User: How does this 65-residue minibinder sit on its target, 2-C-methyl-D-erythritol 2,4-cyclodiphosphate synthase from Spirochaetia?

Target: MRIGMGYDIHRLVEHRPLILAGVTIPSERGEDAHSDGDVLLHALIDALLGAIAQGDIGTHYPPSDPKWKNVSSRKLLRETLERVTAAGFKPGNIDCTVILEKPKLGPFRESIRASLQEDLQIPLDCISFKAKTKEKQDATGKDLAIEALATVLLLPL

Starting design: MSEFEEIMEELEEEIPEILEEYEDDEELYEAFYELYKGYDMSNEEKYRLFIEFMRLLREAKRRRR

Predicted structure:
Amino acid sequence: MRIGMGYDIHRLVEHRPLILAGVTIPSERGEDAHSDGDVLLHALIDALLGAIAQGDIGTHYPPSDPKWKNVSSRKLLRETLERVTAAGFKPGNIDCTVILEKPKLGPFRESIRASLQEDLQIPLDCISFKAKTKEKQDATGKDLAIEALATVLLLPL
Amino acid sequence: MSEFEEIMEELEEEIPEILEEYEDDEELYEAFYELYKGYDMSNEEKYRLFIEFMRLLREAKRRRR
Repeated sequence: MRIGMGYDIHRLVEHRPLILAGVTIPSERGEDAHSDGDVLLHALIDALLGAIAQGDIGTHYPPSDPKWKNVSSRKLLRETLERVTAAGFKPGNIDCTVILEKPKLGPFRESIRASLQEDLQIPLDCISFKAKTKEKQDATGKDLAIEALATVLLLPL
Repeated sequence: MSEFEEIMEELEEEIPEILEEYEDDEELYEAFYELYKGYDMSNEEKYRLFIEFMRLLREAKRRRR
């Protein structure tokens, strides 16, 4: 068995959609990124790569590489899962946390878990999603950023 | 008529009911999400729809009093 951890942060700006695990969350501000900005999937990709000891998302999918520039975060996740399979592993369970001040993510929890299930092909009770605030501390607590953490347990094929 | 335009017309007809049912922003955002999640739209279209919905809702609140 293998464990991995991932982390990502993006600025929140007006005129961009807020996207978490492919779910468009109603919000006046969203992630500021060259990609679709899906901070949660980025953290999960980071965790998967860490679990197989193959580095991080920036090493494998640099924004400057034309091969990846127009590729959605969901496609990057699928590519990463192929690497996990090639390494002899499969996802067991995941635990994710998104940190932002607003909007409240409780109403969207089940949609996010369902979207992750579609991508990971594991039982829904193996997918945990939590939302937190930063208690108005730092950039995230000032509603200027969104952070994501992900952990993954990999099982042998 | 585009799928986006059809949805906007539907929202305009539903706004008075939404104002009667939901006073809390979290409930309002959830109701709006339930409305659009089944439509085949891009992330940018969903965002634009939300911004237009909020504009219409604020306008309706001003008129309602």

Model: Its second and third helices lie across a surface made mostly of loops. The binder's Phe32, Tyr33, Tyr36 and Phe50 gather around target Pro26, while its Tyr47, Ile51 and Arg58 meet target Glu28. Every structure and binding effect described here is computed, not measured. Each mutant is compared with the parent sequence, the best design so far.

User: Are the binder mutations Asn43 to Ile and Tyr47 to Arg predicted to disrupt association?

Model: Yes, modelled association is disrupted, so the parent stays. Asn43 hydrogen-bonds to target Thr24, and Tyr47 to the backbone of target His15 and Glu28. Isoleucine's side chain cannot hydrogen-bond and arginine lacks the ring, but the mutant has no reliable placement to show what happens.

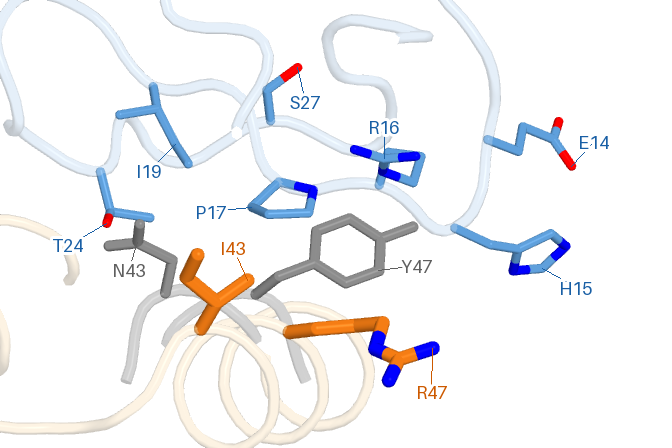
Asn43 to Ile and Tyr47 to Arg overlaid on the parent's pose, old side chains gray and new orange, with target Glu14, His15, Arg16, Pro17, Ile19 and Thr24 blue. Only one of the repeated predictions is pictured each time, with dashes for its possible hydrogen bonds; some don't hold up in repeat predictions, and the text doesn't count them.

User: Do Tyr33 to Leu and Arg58 to Lys bring about stronger predicted binding?

Model: No, predicted binding weakens, and the pose is uncertain. Tyr33 lies against target Val23, Pro26 and Phe108 and hydrogen-bonds to Ser111, while Arg58 forms a salt bridge with target Glu28. Losing the hydroxyl or shortening the charge's reach could be responsible.

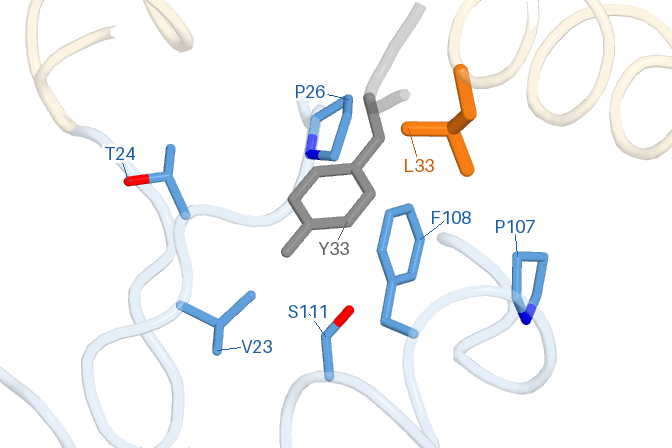
Tyr33 to Leu, with target Val23, Pro26, Phe108 and Ser111.

User: Say whether Tyr47 to Ile with Phe50 to Asp raises computed binding.

Model: It doesn't; it lowers computed binding, leaving no dependable pose. The parent's two rings cover target His15 to Pro17 and Pro26 to Glu28. Both rings go, and aspartate may also repel Glu28.

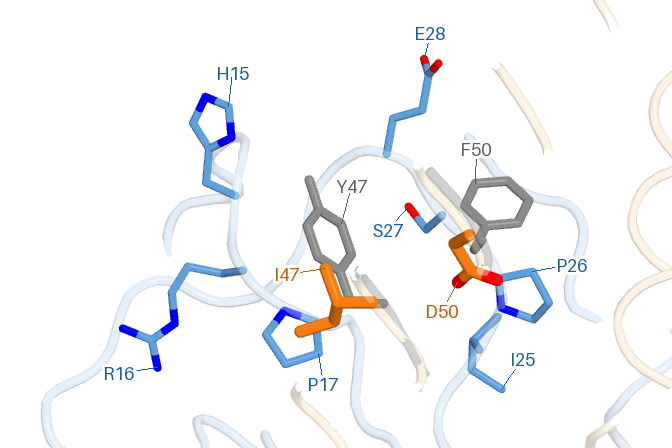
Tyr47 to Ile and Phe50 to Asp overlaid on the parent's pose, with target His15, Pro17, Pro26 and Glu28.

User: Where does Glu26 to Trp with Phe50 to Tyr land relative to the parent sequence?

Model: Below it in the predictions. Glu26 originally rests against target Lys104, and Phe50 against target Pro26, Ser27 and Glu28. Tryptophan's bulk or tyrosine's hydroxyl may fit poorly, though this mutant cannot be placed confidently.

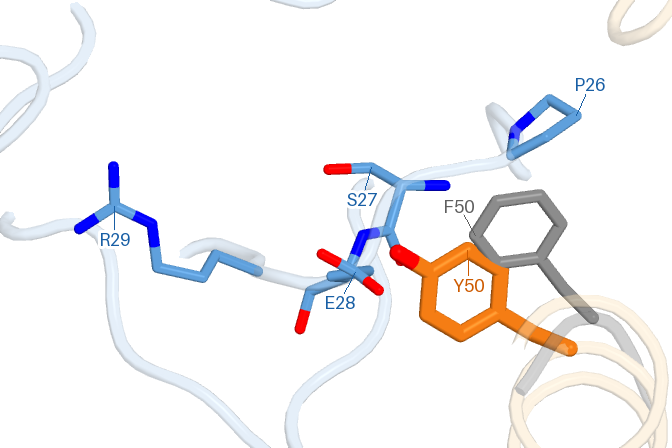
Phe50 to Tyr overlaid on the parent's pose, with the target's Pro26, Ser27, Glu28 and Arg29.

User: Is Asn43 to Tyr with Phe50 to Thr a predicted gain in affinity?

Model: No, it reduces predicted affinity, and no clear pose emerges. Tyrosine may crowd Asn43's spot by target Pro17, Ile19 and Thr24, while threonine offers target Pro26 less surface than Phe50 does.

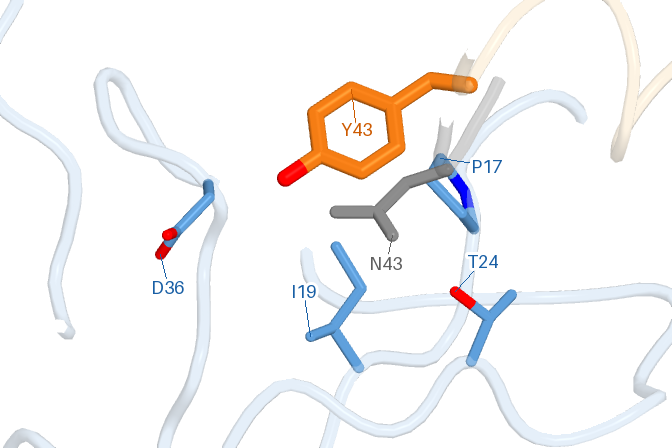
Asn43 to Tyr overlaid on the parent's pose, with target Pro17, Ile19 and Thr24.

User: Does Tyr29 to Arg disrupt the modelled association?

Model: No, modelled association is promoted, and this becomes the parent sequence. Tyrosine touches only target Pro103. Arginine keeps that contact, lies against target Pro26, hydrogen-bonds to its backbone and forms a salt bridge with target Glu28. Its long, positively charged side chain seems well suited to a loop offering both a carbonyl and a carboxylate.

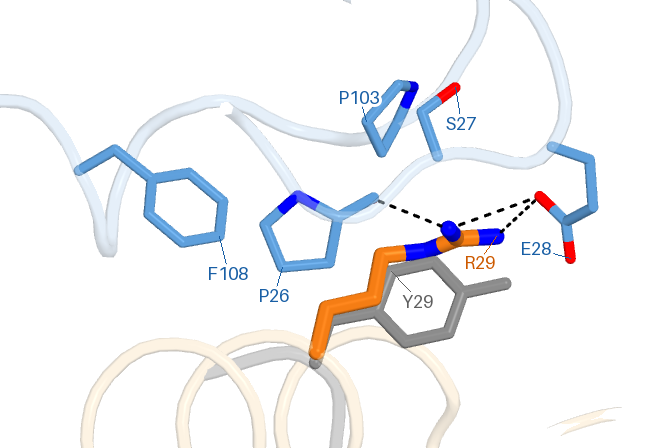
Tyr29 to Arg, with target Pro26, Glu28 and Pro103.

User: Do Glu26 to Arg and Asn43 to Gln bring about stronger computed binding?

Model: No, computed binding weakens. In this parent, Glu26 makes a salt bridge with target Lys104; arginine, perhaps repelled, touches target Pro107 instead. Gln43 retains target Ile19 but loses Pro17 and the Thr24 hydrogen bond. Either mutation could be to blame.

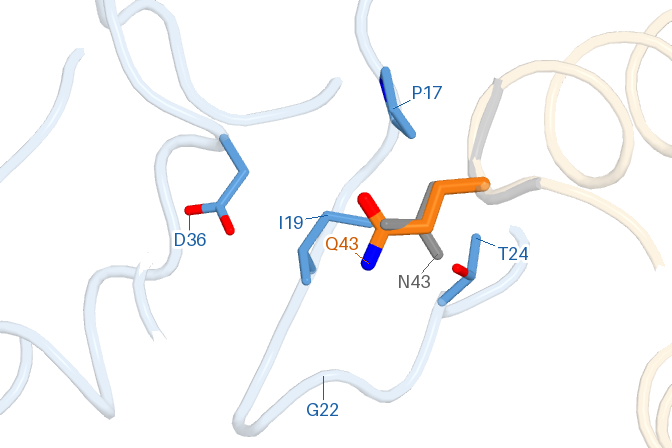
Asn43 to Gln, with target Pro17, Ile19 and Thr24.

User: Say whether Tyr33 to His with Asn43 to His raises predicted binding.

Model: It does, by a large predicted margin, and both are carried forward. His43 keeps asparagine's contacts, including the hydrogen bond to target Thr24, and adds target Gly22. His33 retains target Phe108 and the Ser111 hydrogen bond but gives up Val23 and Pro26, and binder Tyr36 loses its bond to the Thr24 backbone. Compact rings that both pack and hydrogen-bond may suit these sites, but neither mutation can be credited alone.

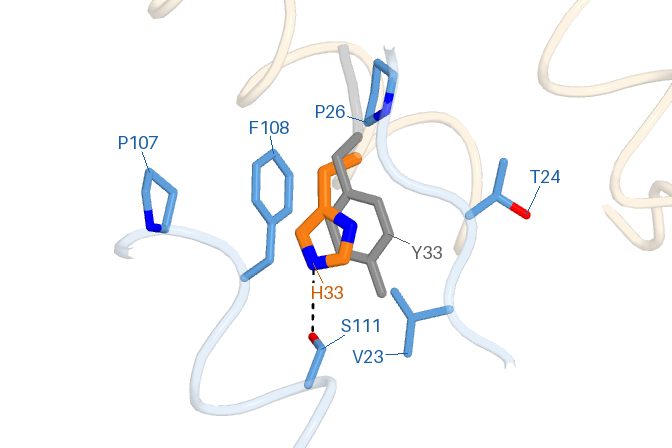
Tyr33 to His, with target Val23, Pro26, Phe108 and Ser111.

User: Where does Ile7 to Arg with Glu26 to Asp land relative to the parent sequence?

Model: Above it in the predictions, making it the new parent. Binder position 7, on the first helix, has no stable target contact either way. The shorter Asp26 stays against target Lys104 and gains a hydrogen bond to its backbone, a plausible but unisolated cause. Meanwhile binder His33 picks up target Pro26, and binder Tyr36 leaves target Thr24 and Pro26.

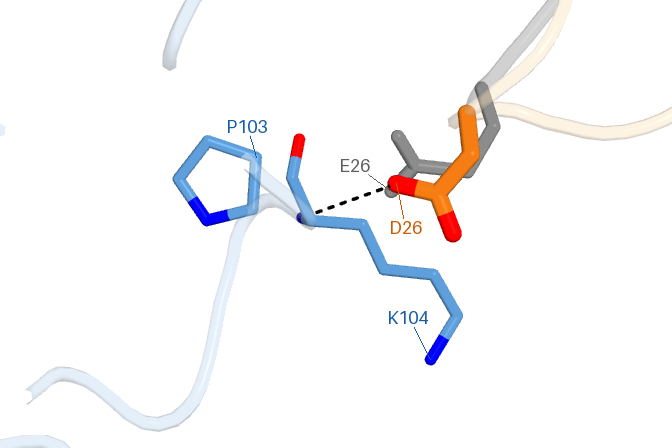
Glu26 to Asp, with target Pro103 and Lys104.

User: Is Lys37 to Phe with Tyr47 to His a computed gain in affinity?

Model: No, computed affinity is about unchanged, so the parent stays. Lys37, in a binder loop, grazes target Ser111; phenylalanine finds no lasting contact. His47 loses tyrosine's backbone bonds to target His15 and Glu28 but gains one to Ser27 and still lies against Arg16, Pro17 and Glu28, which may compensate.

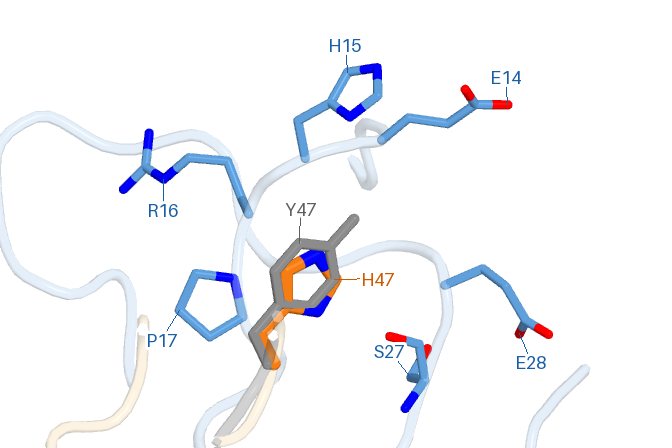
Tyr47 to His, with target His15, Arg16, Pro17, Ser27 and Glu28.

User: Are Lys37 to Phe and Ile51 to Met expected to disrupt association?

Model: Yes, predicted association is disrupted. Phe37 now rests on target Ser111, and Met51 touches target Glu28 as isoleucine does. Binder Asp26 trades its backbone bond with target Lys104 for a salt bridge, which might contribute.

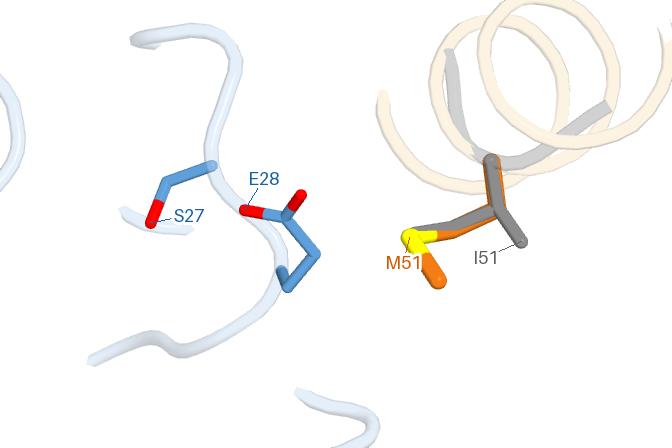
Ile51 to Met, with target Ser27 and Glu28.

User: Does Lys37 to Phe alone bring about stronger modelled binding?

Model: No, modelled binding weakens. Both side chains merely brush target Ser111, so the contacts don't explain the decline.

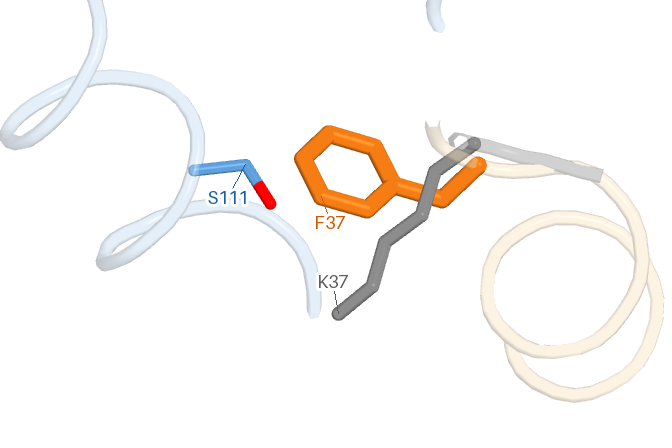
Lys37 to Phe, with target Ser111.

User: Say whether Phe32 to Ala with Lys37 to Phe raises predicted binding.

Model: It doesn't; predicted binding drops sharply. Alanine loses Phe32's contact with target Pro26, Phe37 only skims target Ser111, and binder Asp26 again swaps its backbone bond for a salt bridge. Since Lys37 to Phe alone costs less, the ring against proline probably matters.

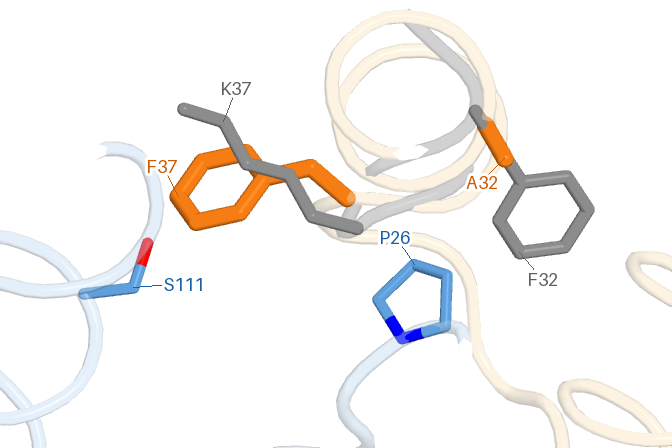
Phe32 to Ala and Lys37 to Phe, with target Pro26 and Ser111.

User: Where does Asp26 to Leu with His43 to Val land relative to the parent sequence?

Model: Far below it in the predictions, without a trustworthy pose. These nonpolar side chains cannot replace Asp26's hydrogen bond to target Lys104 or His43's to target Thor24, so two anchors are probably lost together.

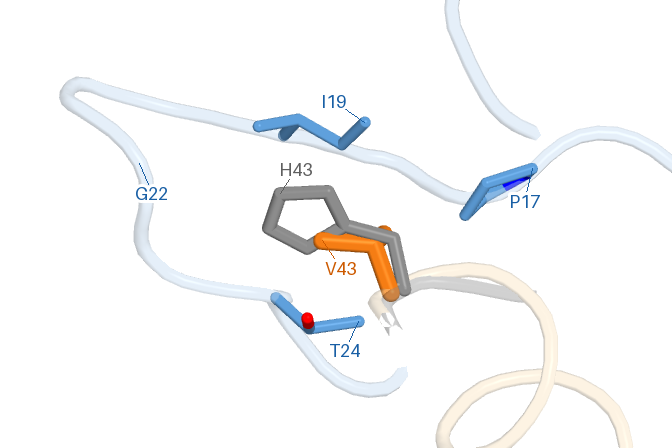
His43 to Val overlaid on the parent's pose, with target Pro17, Ile19, Gly22 and Thr24.

User: Is Arg29 to Met with Phe50 to Leu a predicted gain in affinity?

Model: No, it greatly reduces predicted affinity, and placement becomes uncertain. Methionine cannot reproduce arginine's salt bridge to target Glu28 or its backbone bond to Pro26. Leucine may also cover target Pro26 and Ser27 less well than Phe50.

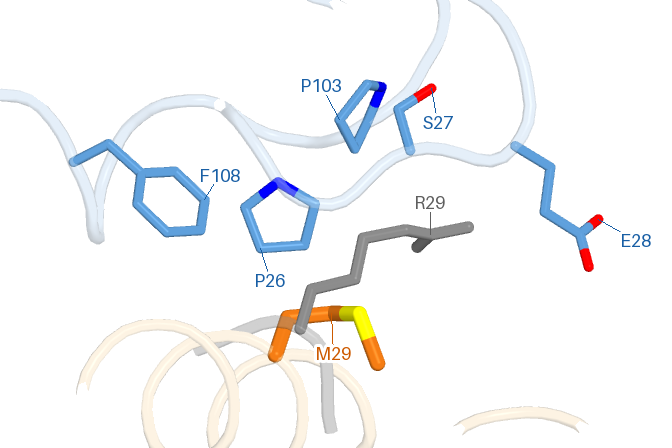
Arg29 to Met, with target Pro26, Glu28 and Pro103.

User: Do Arg29 to Tyr and His43 to Asn disrupt the computed association?

Model: Yes, computed association is severely disrupted. Both restore starting residues. Tyr29 touches target Pro26 and Pro103 without arginine's polar bonds, while Asn43 keeps target Ile19 and Thr24 but loses Pro17 and Gly22. Binder Asp26 also exchanges its backbone bond for a salt bridge. These losses probably add up.

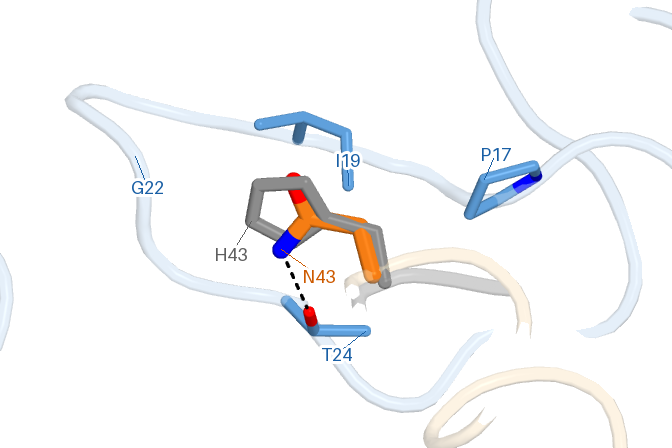
His43 to Asn, with target Pro17, Ile19, Gly22 and Thr24.

User: Do Asp26 to Asn and His43 to Phe bring about stronger predicted binding?

Model: No, predicted binding weakens greatly, with no reliable pose. Asparagine removes the negative charge beside target Lys104, and phenylalanine cannot make histidine's hydrogen bond to target Thr24. Roughly preserving both shapes appears insufficient.

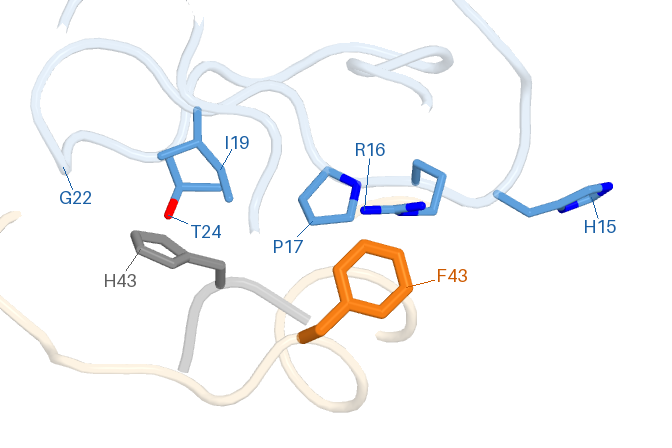
His43 to Phe overlaid on the parent's pose, with target Pro17, Ile19, Gly22 and Thr24.

User: Which design comes out best overall?

Model: The one carrying Ile7 to Arg, Glu26 to Asp, Tyr29 to Arg, Tyr33 to His and Asn43 to His. It is predicted to bind far better than the start, with a confidently modelled interface.

Final design: MSEFEERMEELEEEIPEILEEYEDDDELREAFHELYKGYDMSHEEKYRLFIEFMRLLREAKRRRR

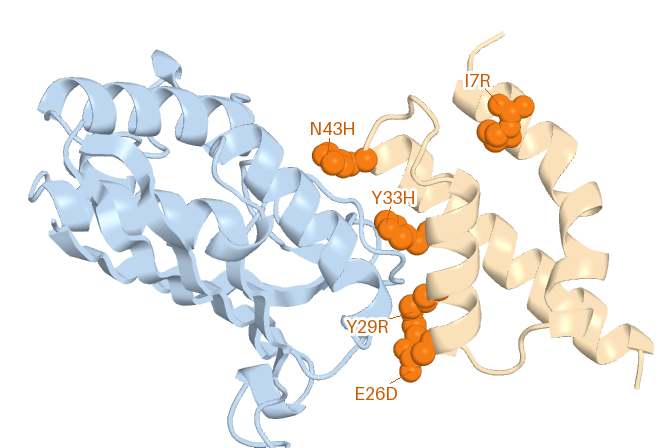
The final complex, target pale blue and binder pale orange, with side chains that differ from the start as orange spheres.

User: What does this target want from a binder?

Model: The predictions favor rings around target Pro26, from binder Phe32, His33 and Phe50, and positive charge beside target Glu28, from binder Arg29 and Arg58. Arg29 has the clearest support, since it helps on its own.

They also favor side chains that hydrogen-bond as they pack: Asp26 at the backbone of target Lys104, His33 at target Ser111, His43 at target Thr24, and a polar ring at binder position 47, tyrosine or possibly histidine, against target Arg16, Pro17 and Glu28.

They disfavor phenylalanine at binder position 37 and removing the ring at 32. Mutants that replace Phe50, remove the acid at 26, or put nonpolar or larger aromatic residues at 43 also fare worse, though those lessons come from paired mutations and are less certain individually.